The starting design was a 118-residue nanobody that sat against a largely helical, glutamate-rich surface of its target, a DUF6285 domain-containing protein from Actinomycetota. All structures and binding outcomes described here were computed, not measured.

Target sequence: MTLRPRPTAAELVEAVGEFLERDVVGREELPGRVSFHARVAVNVLGMVERELTLGPELEAAERTRLCELLGHDGEADALTAELARAVRDGSLDERRDEVTAVVRESVRAKLLVANPRYVEA

Starting nanobody: QVKLEESGGGLVQAGGSLRLSCAASGSPLSYYWMGWFRQAPGKEREFVADIRRSGDTTYYADSVKGRFTIYRDNYKNTVYLQMNSLKPEDTAVYYCNAGLGFGAPDYWGQGTQVTVSS

In silico complex, binder last:
């Protein structure tokens, strides 16, 4: 159990985003321009909230997948660069399906944070 | 691609209790705001309860406050709805929902029927 100041940054972003979505975006009397910009603000706050709450877990999962694929531990940036070189020089051609699965999951993680409506595609 | 499967519904007498379960597969439920909604015949689907993906903060519809409790077990990848002091007006199909909030698309289960007899 970890003691942590409340509310957290993610909780603050969540509260503001919910206020905008529930109490501002849906108001019929708002001009269309204002409603549009409020919707954009909600979307941006969602990206920030997901980065704050999911980012660390997704990055750890990606690092784990890279470690398993490449057979050793390392920093995420170094493992990613190693994978790119190995793909480029053909040394992982026999393991192409495994590489494709790792890359697909990396793309899905990025979409989950930035634009989750495309994760299903 | 999270898939949700509800269970635990059934017929119960007024004043009784049920616990609904929603097992998630294909993705960790910790990624999502998990929730329960319900739809009675001839009515619109309505919010019942949700629990946020971190901090375990919960929200309830006024009609169920104090009677229903949402909680989750990330180890079992399952979210629960404990329903106590059930009333006939709680009769509905209950749906599990996994969402990301902020207007992002949600994922839905198939629903489980809860019927509360007088």

Numbering runs sequentially along each chain, not by an antibody scheme, and residues belong to the binder unless marked as the target's. In CDR1, Tyr31 lay against target Leu54, Glu57, Leu58 and Leu112. In CDR2, Arg52 formed salt bridges with target Glu14 and Glu18, and Arg53 with target Glu49. CDR3 set Phe102 near target Gly17 and Gly46, and Leu100 against target Leu112 and Pro116. This design was the first lead, and each step was made on the current lead and compared with it.

Step 1 changed leucine 29, a CDR1 residue with no steady target contact, to phenylalanine. There was reason to expect that this made binding neither stronger nor weaker, and it was not kept. Phe29 also stayed off the target, although some contacts shifted elsewhere.

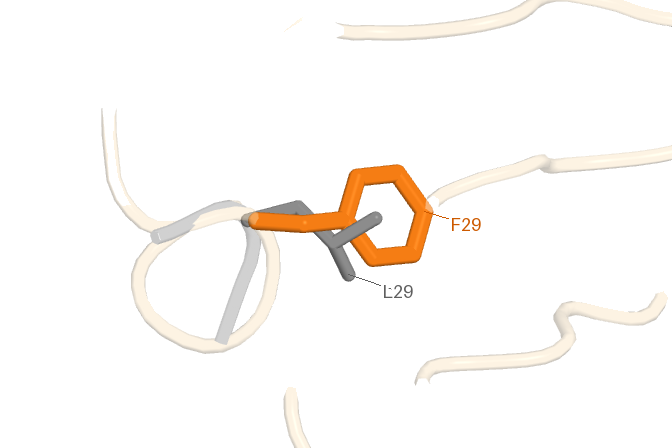
Leucine 29 to phenylalanine, with the old side chain gray and the new one orange; target residues, blue in other close-ups, are too distant to appear. These views use one predicted model apiece and draw its polar contacts as dashes; the text follows the consensus of the predictions, so the two can differ.

Step 2 changed tyrosine 31 to aspartate and glycine 101 to asparagine. Tyr31 had covered the target's leucine patch, while Gly101 in CDR3 had no lasting contact. With both applied, predicted binding was greatly reduced. No reliable pose emerged. A carboxylate would plausibly suit neither the leucines nor target Glu57, but the two changes were not separated.

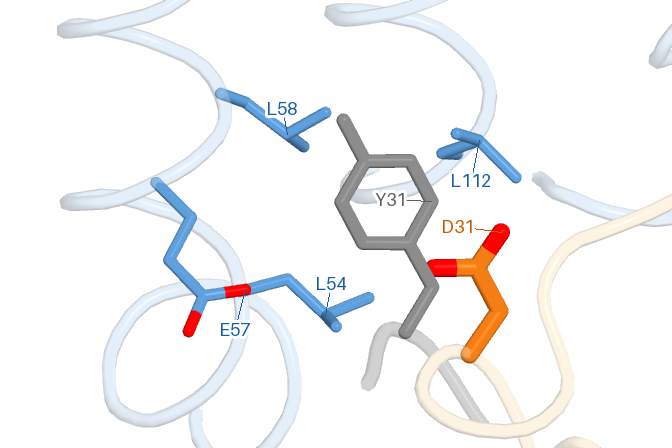
Tyrosine 31 to aspartate, with target Leu54, Glu57, Leu58 and Leu112.

Step 3 changed glycine 99, which had no steady contact from its place in CDR3, to arginine. The predicted outcome was a more stable complex, and this became the current lead. Arg99 formed a salt bridge with target Glu21, and the Leu100 backbone gained a hydrogen bond to target Arg50. The added charge pair probably explained the gain. Meanwhile, Trp33 shifted from target Glu14 to Glu49.

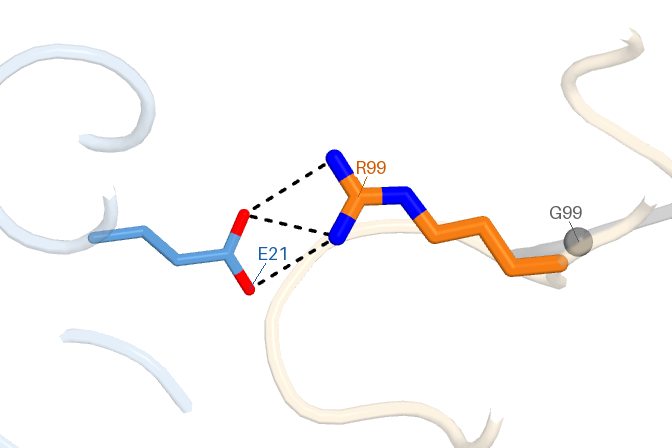
Glycine 99 to arginine, with target Glu21.

Step 4 changed aspartate 56 in CDR2, which had no regular partner on the target, to glutamate. Binding was expected to be about as strong as before, so the lead stood. The longer side chain reached target Arg6, but the salt bridge brought no evident benefit.

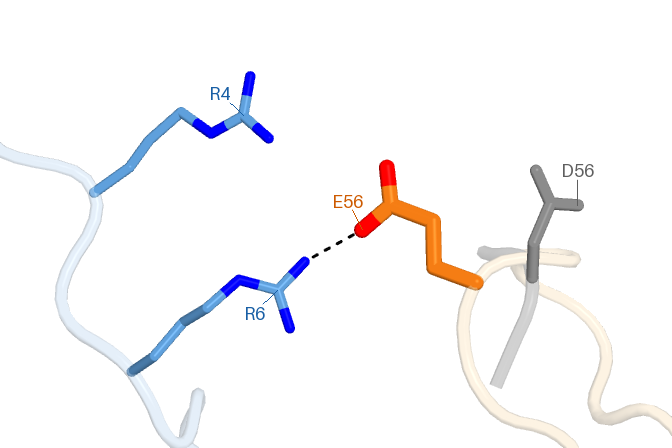
Aspartate 56 to glutamate, with target Arg4 and Arg6.

Step 5 changed phenylalanine 102 to tyrosine and tyrosine 107 to tryptophan, both in CDR3. In the current lead, Phe102 rested on target Glu14, Gly17, Glu18, Glu21 and Gly46, while Tyr107 had no steady contact. With these applied, modelled binding was reduced. Tyr102 kept its seat and hydrogen-bonded to the backbone of target Glu14, Trp107 grazed target Pro116, and Arg52 lost its bridge to target Glu18. Burying a hydroxyl may have cost more than its bond returned.

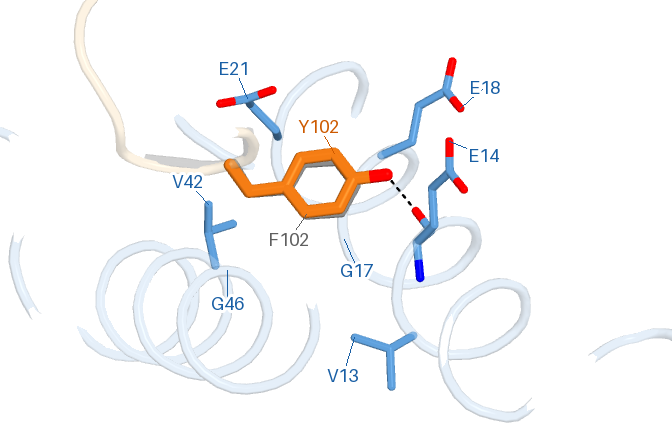
Phenylalanine 102 to tyrosine, with target Glu14, Gly17, Glu18, Glu21 and Gly46.

Step 6 changed tyrosine 31 to phenylalanine and tryptophan 33 to histidine. These CDR1 residues had touched the target's leucine patch and Glu49, respectively. The computed outcome was a much less stable complex. Phe31 preserved the tyrosine's contacts, but His33 only brushed target Glu14, and CDR3 lost its backbone hydrogen bonds to target Arg50. The smaller ring at 33 seemed the likelier cause.

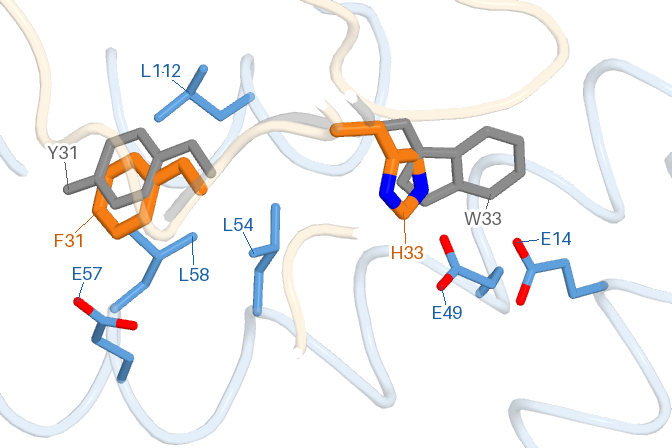
Tyrosine 31 to phenylalanine and tryptophan 33 to histidine, with target Glu14, Glu49, Leu54, Glu57, Leu58 and Leu112.

Step 7 changed arginine 53 to serine. Besides pairing with target Glu49, the arginine had hydrogen-bonded to target Thr53 and leaned on target Leu54. There was reason to expect far weaker binding. Ser53 scarcely reached target Thr53, and apparently lacked both the length and the charge for this site.

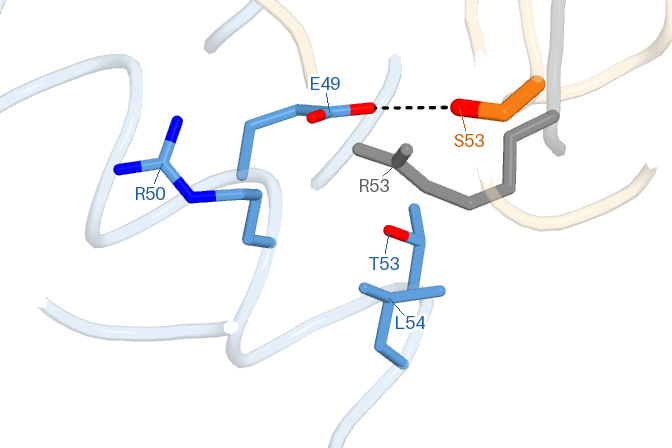
Arginine 53 to serine, with target Glu49, Arg50, Thr53 and Leu54.

Step 8 changed the same arginine 53, the partner of target Glu49, to tryptophan. With this applied, predicted binding fell sharply. The binder could not be placed with confidence, which suggested that bulk was no substitute for the charged group.

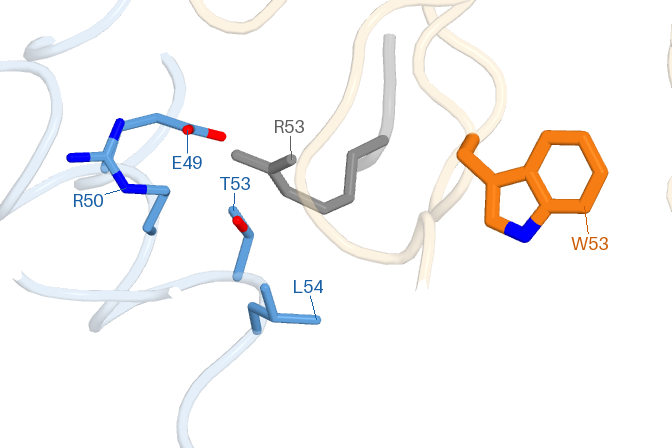
Arginine 53 to tryptophan, laid onto the earlier design's pose, with target Glu49, Arg50, Thr53 and Leu54.

Step 9 changed arginine 53 to leucine, again at the contact with target Glu49, Thr53 and Leu54. The modelled outcome was a strongly destabilized complex. Leu53 lay against target Glu49 and Thr53 but could form neither polar bond. Together, the three replacements implied that this site needed a long, positive hydrogen-bond donor.

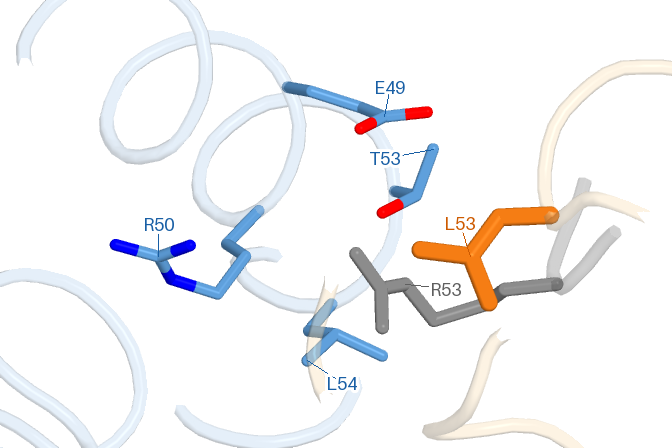
Arginine 53 to leucine, with target Glu49, Arg50, Thr53 and Leu54.

Step 10 changed tryptophan 33 to histidine and phenylalanine 102 to tyrosine. The old rings had met target Glu49 and the surface around target Gly17, respectively. Binding was expected to be much weaker. His33 made only glancing contact with target Glu14 and Glu49, while Tyr102 exchanged target Glu14 and Gly46 for Val42. Arg52 and Arg99 lost their bridges to target Glu18 and Glu21, so the disturbance seemed to spread beyond the changed positions.

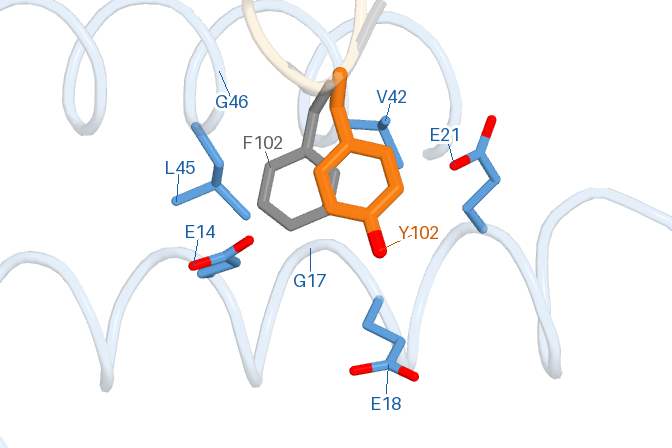
Phenylalanine 102 to tyrosine, with target Gly17, Glu18, Glu21 and Val42.

Step 11 changed phenylalanine 102 to tyrosine and glycine 103 to lysine. Phe102 had sat over target Gly17, and the Gly103 backbone had hydrogen-bonded to target Arg117. With the pair applied, computed binding was greatly reduced. Tyr102 made hydrogen bonds to target Glu14 and Glu18, and Lys103 lay against target Asn43, but the bond to target Arg117 and the Arg99 salt bridge disappeared. The larger side chains may have displaced the loop.

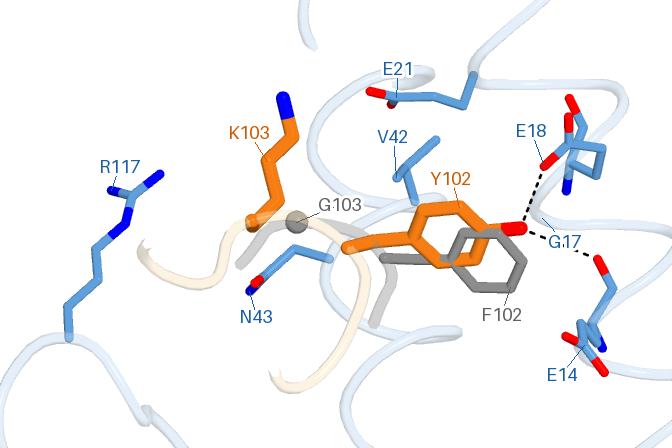
Phenylalanine 102 to tyrosine and glycine 103 to lysine, with target Glu14, Glu18, Glu21, Asn43 and Arg117.

Step 12 changed tryptophan 33 to histidine and proline 105, in CDR3, to glutamate. They had rested on target Glu49 and Arg117, respectively. The predicted outcome was a severely destabilized complex. His33 again hardly met the target, Glu105 found no steady partner, and CDR3 lost its salt bridge to target Glu21 and its backbone bonds to target Arg50. Either the large ring or the rigid proline could have been supporting that loop.

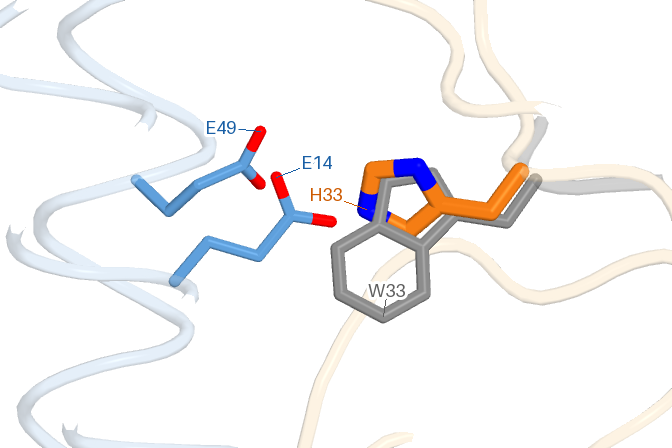
Tryptophan 33 to histidine, with target Glu14 and Glu49.

Step 13 changed only phenylalanine 102, the ring over target Gly17 and Gly46, to tyrosine. There was reason to expect weaker binding. Tyr102 kept the old contacts and added target Val42, so lost contacts did not explain the result; the hydroxyl was perhaps costly to bury. The drop was smaller than in steps 10 and 11, suggesting that His33 and Lys103 had each done further harm.

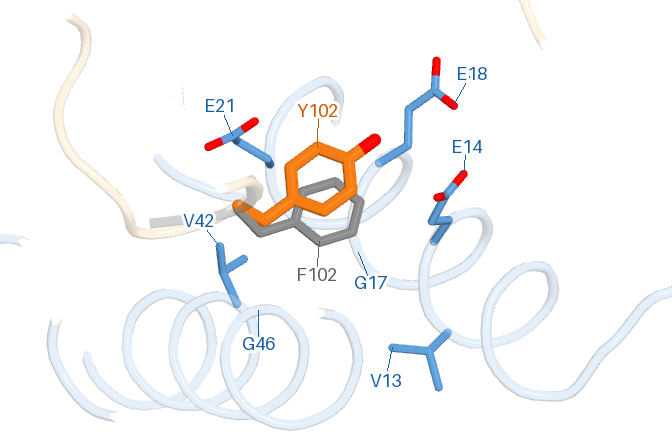
Phenylalanine 102 to tyrosine, with target Glu14, Gly17, Glu18, Glu21, Val42 and Gly46.

Step 14 changed leucine 29 to phenylalanine and leucine 100 to alanine. Leu29 had no steady contact, whereas Leu100 touched target Leu112 and Pro116 and bonded through its backbone to target Arg50. With both applied, predicted binding was enhanced, and this became the current lead. Phe29 stayed off the target and Ala100 kept only the backbone bond. Pro105 gained target Pro116, while Tyr31 lost target Leu54. These contacts did not clearly account for the improvement.

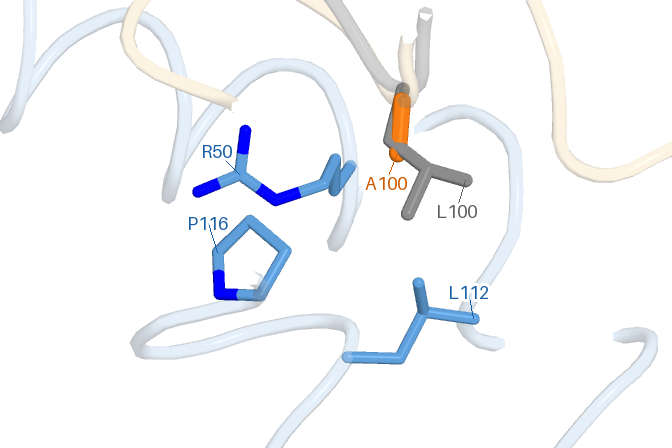
Leucine 100 to alanine, with target Arg50, Leu112 and Pro116.

Step 15 changed tyrosine 31 to tryptophan and tyrosine 59, in CDR2, to lysine. Tyr31 had touched target Leu58 and Leu112, and Tyr59 target Glu18. The computed outcome was a complex of about the same stability, and neither change was kept. Trp31 lay against target Arg108, Leu112 and Val119. Lys59 bridged to target Glu18 but also approached target Arg22, so attraction and repulsion may have cancelled.

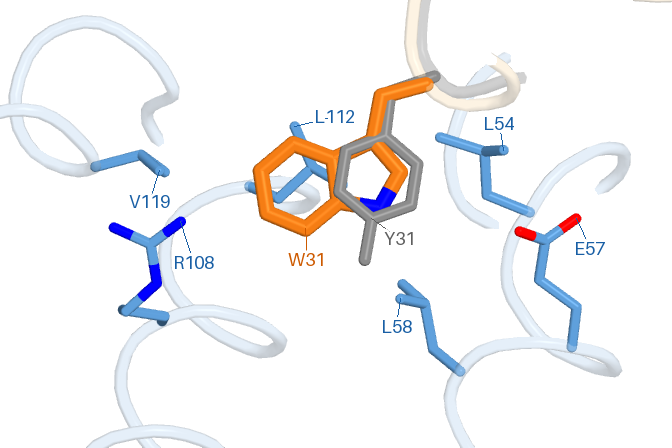
Tyrosine 31 to tryptophan, with target Leu58, Arg108, Leu112 and Val119.

Step 16 changed arginine 99 to tyrosine and alanine 100 back to leucine. Arg99 had paired with target Glu21, and the Ala100 backbone with target Arg50. Binding was expected to be far weaker, and no dependable pose was found. Since earlier leads had accommodated Leu100, removing the arginine was the more probable cause.

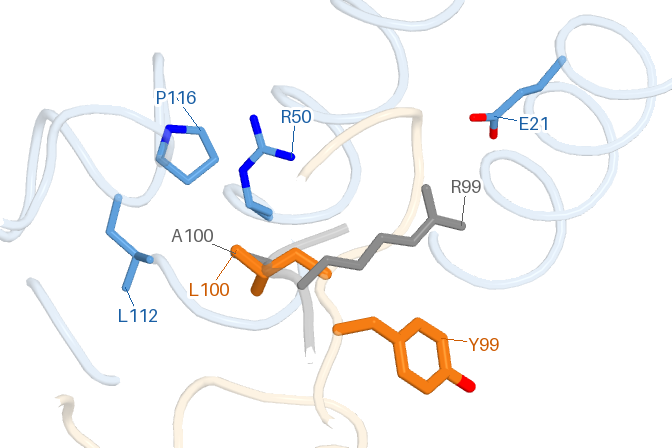
Arginine 99 to tyrosine and alanine 100 to leucine, with target Glu21, Arg50, Leu112 and Pro116.

Step 17 changed tryptophan 33 to phenylalanine and alanine 100 back to leucine. Trp33 had lain against target Glu49, and Ala100 had only its backbone bond to target Arg50. With these applied, modelled binding was enhanced, and this became the current lead. Phe33 held the contact with target Glu49, and Leu100 regained target Leu112 and Pro116. Tyr31 recovered target Leu54 and took over from Ser30 in bonding to target Glu57, while framework Phe47 met target Arg22. Better packing was a plausible reason, though neither change could be credited alone.

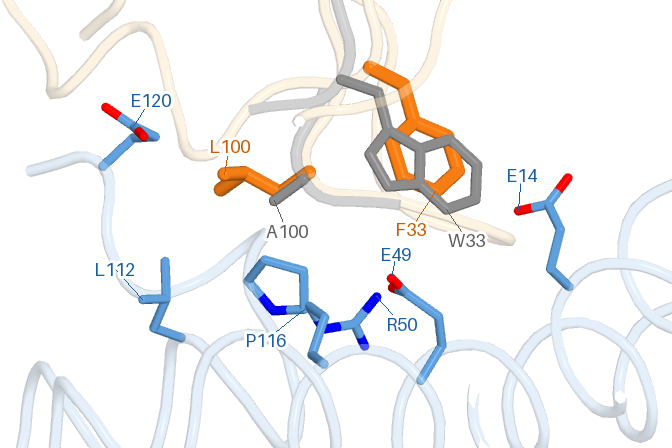
Tryptophan 33 to phenylalanine and alanine 100 to leucine, with target Glu49, Arg50, Leu112 and Pro116.

Step 18 changed phenylalanine 33, which rested on target Glu49, to leucine. The predicted outcome was a far less stable complex. Leu33 made no lasting contact, and Tyr59 lost its hold on target Glu14. A hydrophobic side chain apparently was not enough without the reach and flat face of a ring.

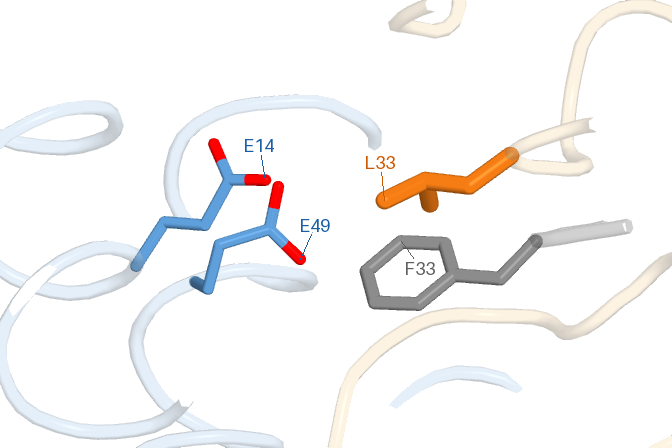
Phenylalanine 33 to leucine, with target Glu14 and Glu49.

Step 19 changed phenylalanine 33 to histidine and glycine 103 to leucine. Phe33 had touched target Glu49, and in this lead the Gly103 backbone bonded to target Glu21. There was reason to expect much weaker binding. Leu103 kept that bond and added contacts with target Arg39, Val42 and Arg117, but His33 only skimmed target Glu14 and Glu49. That matched the other histidine variants, although losing the flexible glycine may also have mattered.

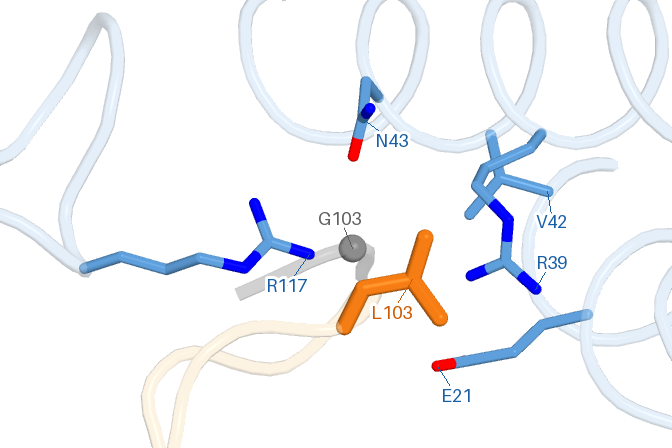
Glycine 103 to leucine, with target Glu21, Arg39, Val42 and Arg117.

The best design was the lead from step 17, which had a confidently modelled interface and was predicted to bind far better than the start. It carried leucine 29 to phenylalanine, tryptophan 33 to phenylalanine and glycine 99 to arginine, with position 100 back at its original leucine.

Final nanobody: QVKLEESGGGLVQAGGSLRLSCAASGSPFSYYFMGWFRQAPGKEREFVADIRRSGDTTYYADSVKGRFTIYRDNYKNTVYLQMNSLKPEDTAVYYCNARLGFGAPDYWGQGTQVTVSS

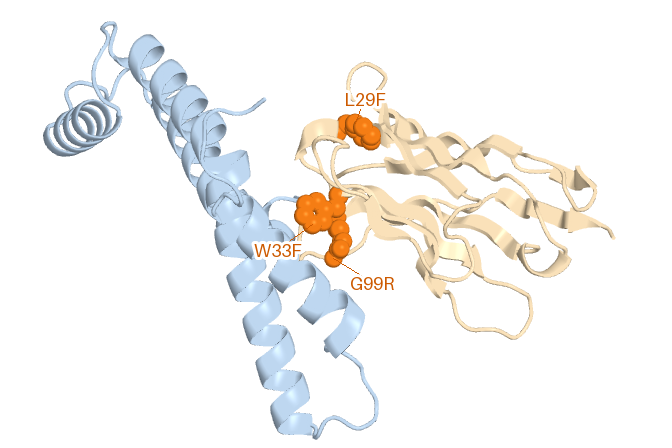
The whole final complex, with the target pale blue, the binder pale orange and the side chains that differ from the start as orange spheres.

Overall, the predictions favored arginines that reached the target's glutamates: Arg53 to target Glu49 and Arg99 to target Glu21. Arg52, never varied, did the same for target Glu14 and Glu18. They also favored an aromatic ring at 31 on the target's leucine patch, phenylalanine or tryptophan at 33 against target Glu49, and phenylalanine at 102 over target Gly17 and Gly46. Position 100 accepted leucine or alanine, both keeping the backbone bond to target Arg50.

The predictions argued against replacing Arg53, putting leucine or histidine at 33, or adding a hydroxyl at 102. Aspartate at 31, tyrosine at 99 and replacements of Gly101, Gly103 or Pro105 also fared badly, though only in paired changes. Designs with extra salt bridges from 56 or 59 showed no predicted gain.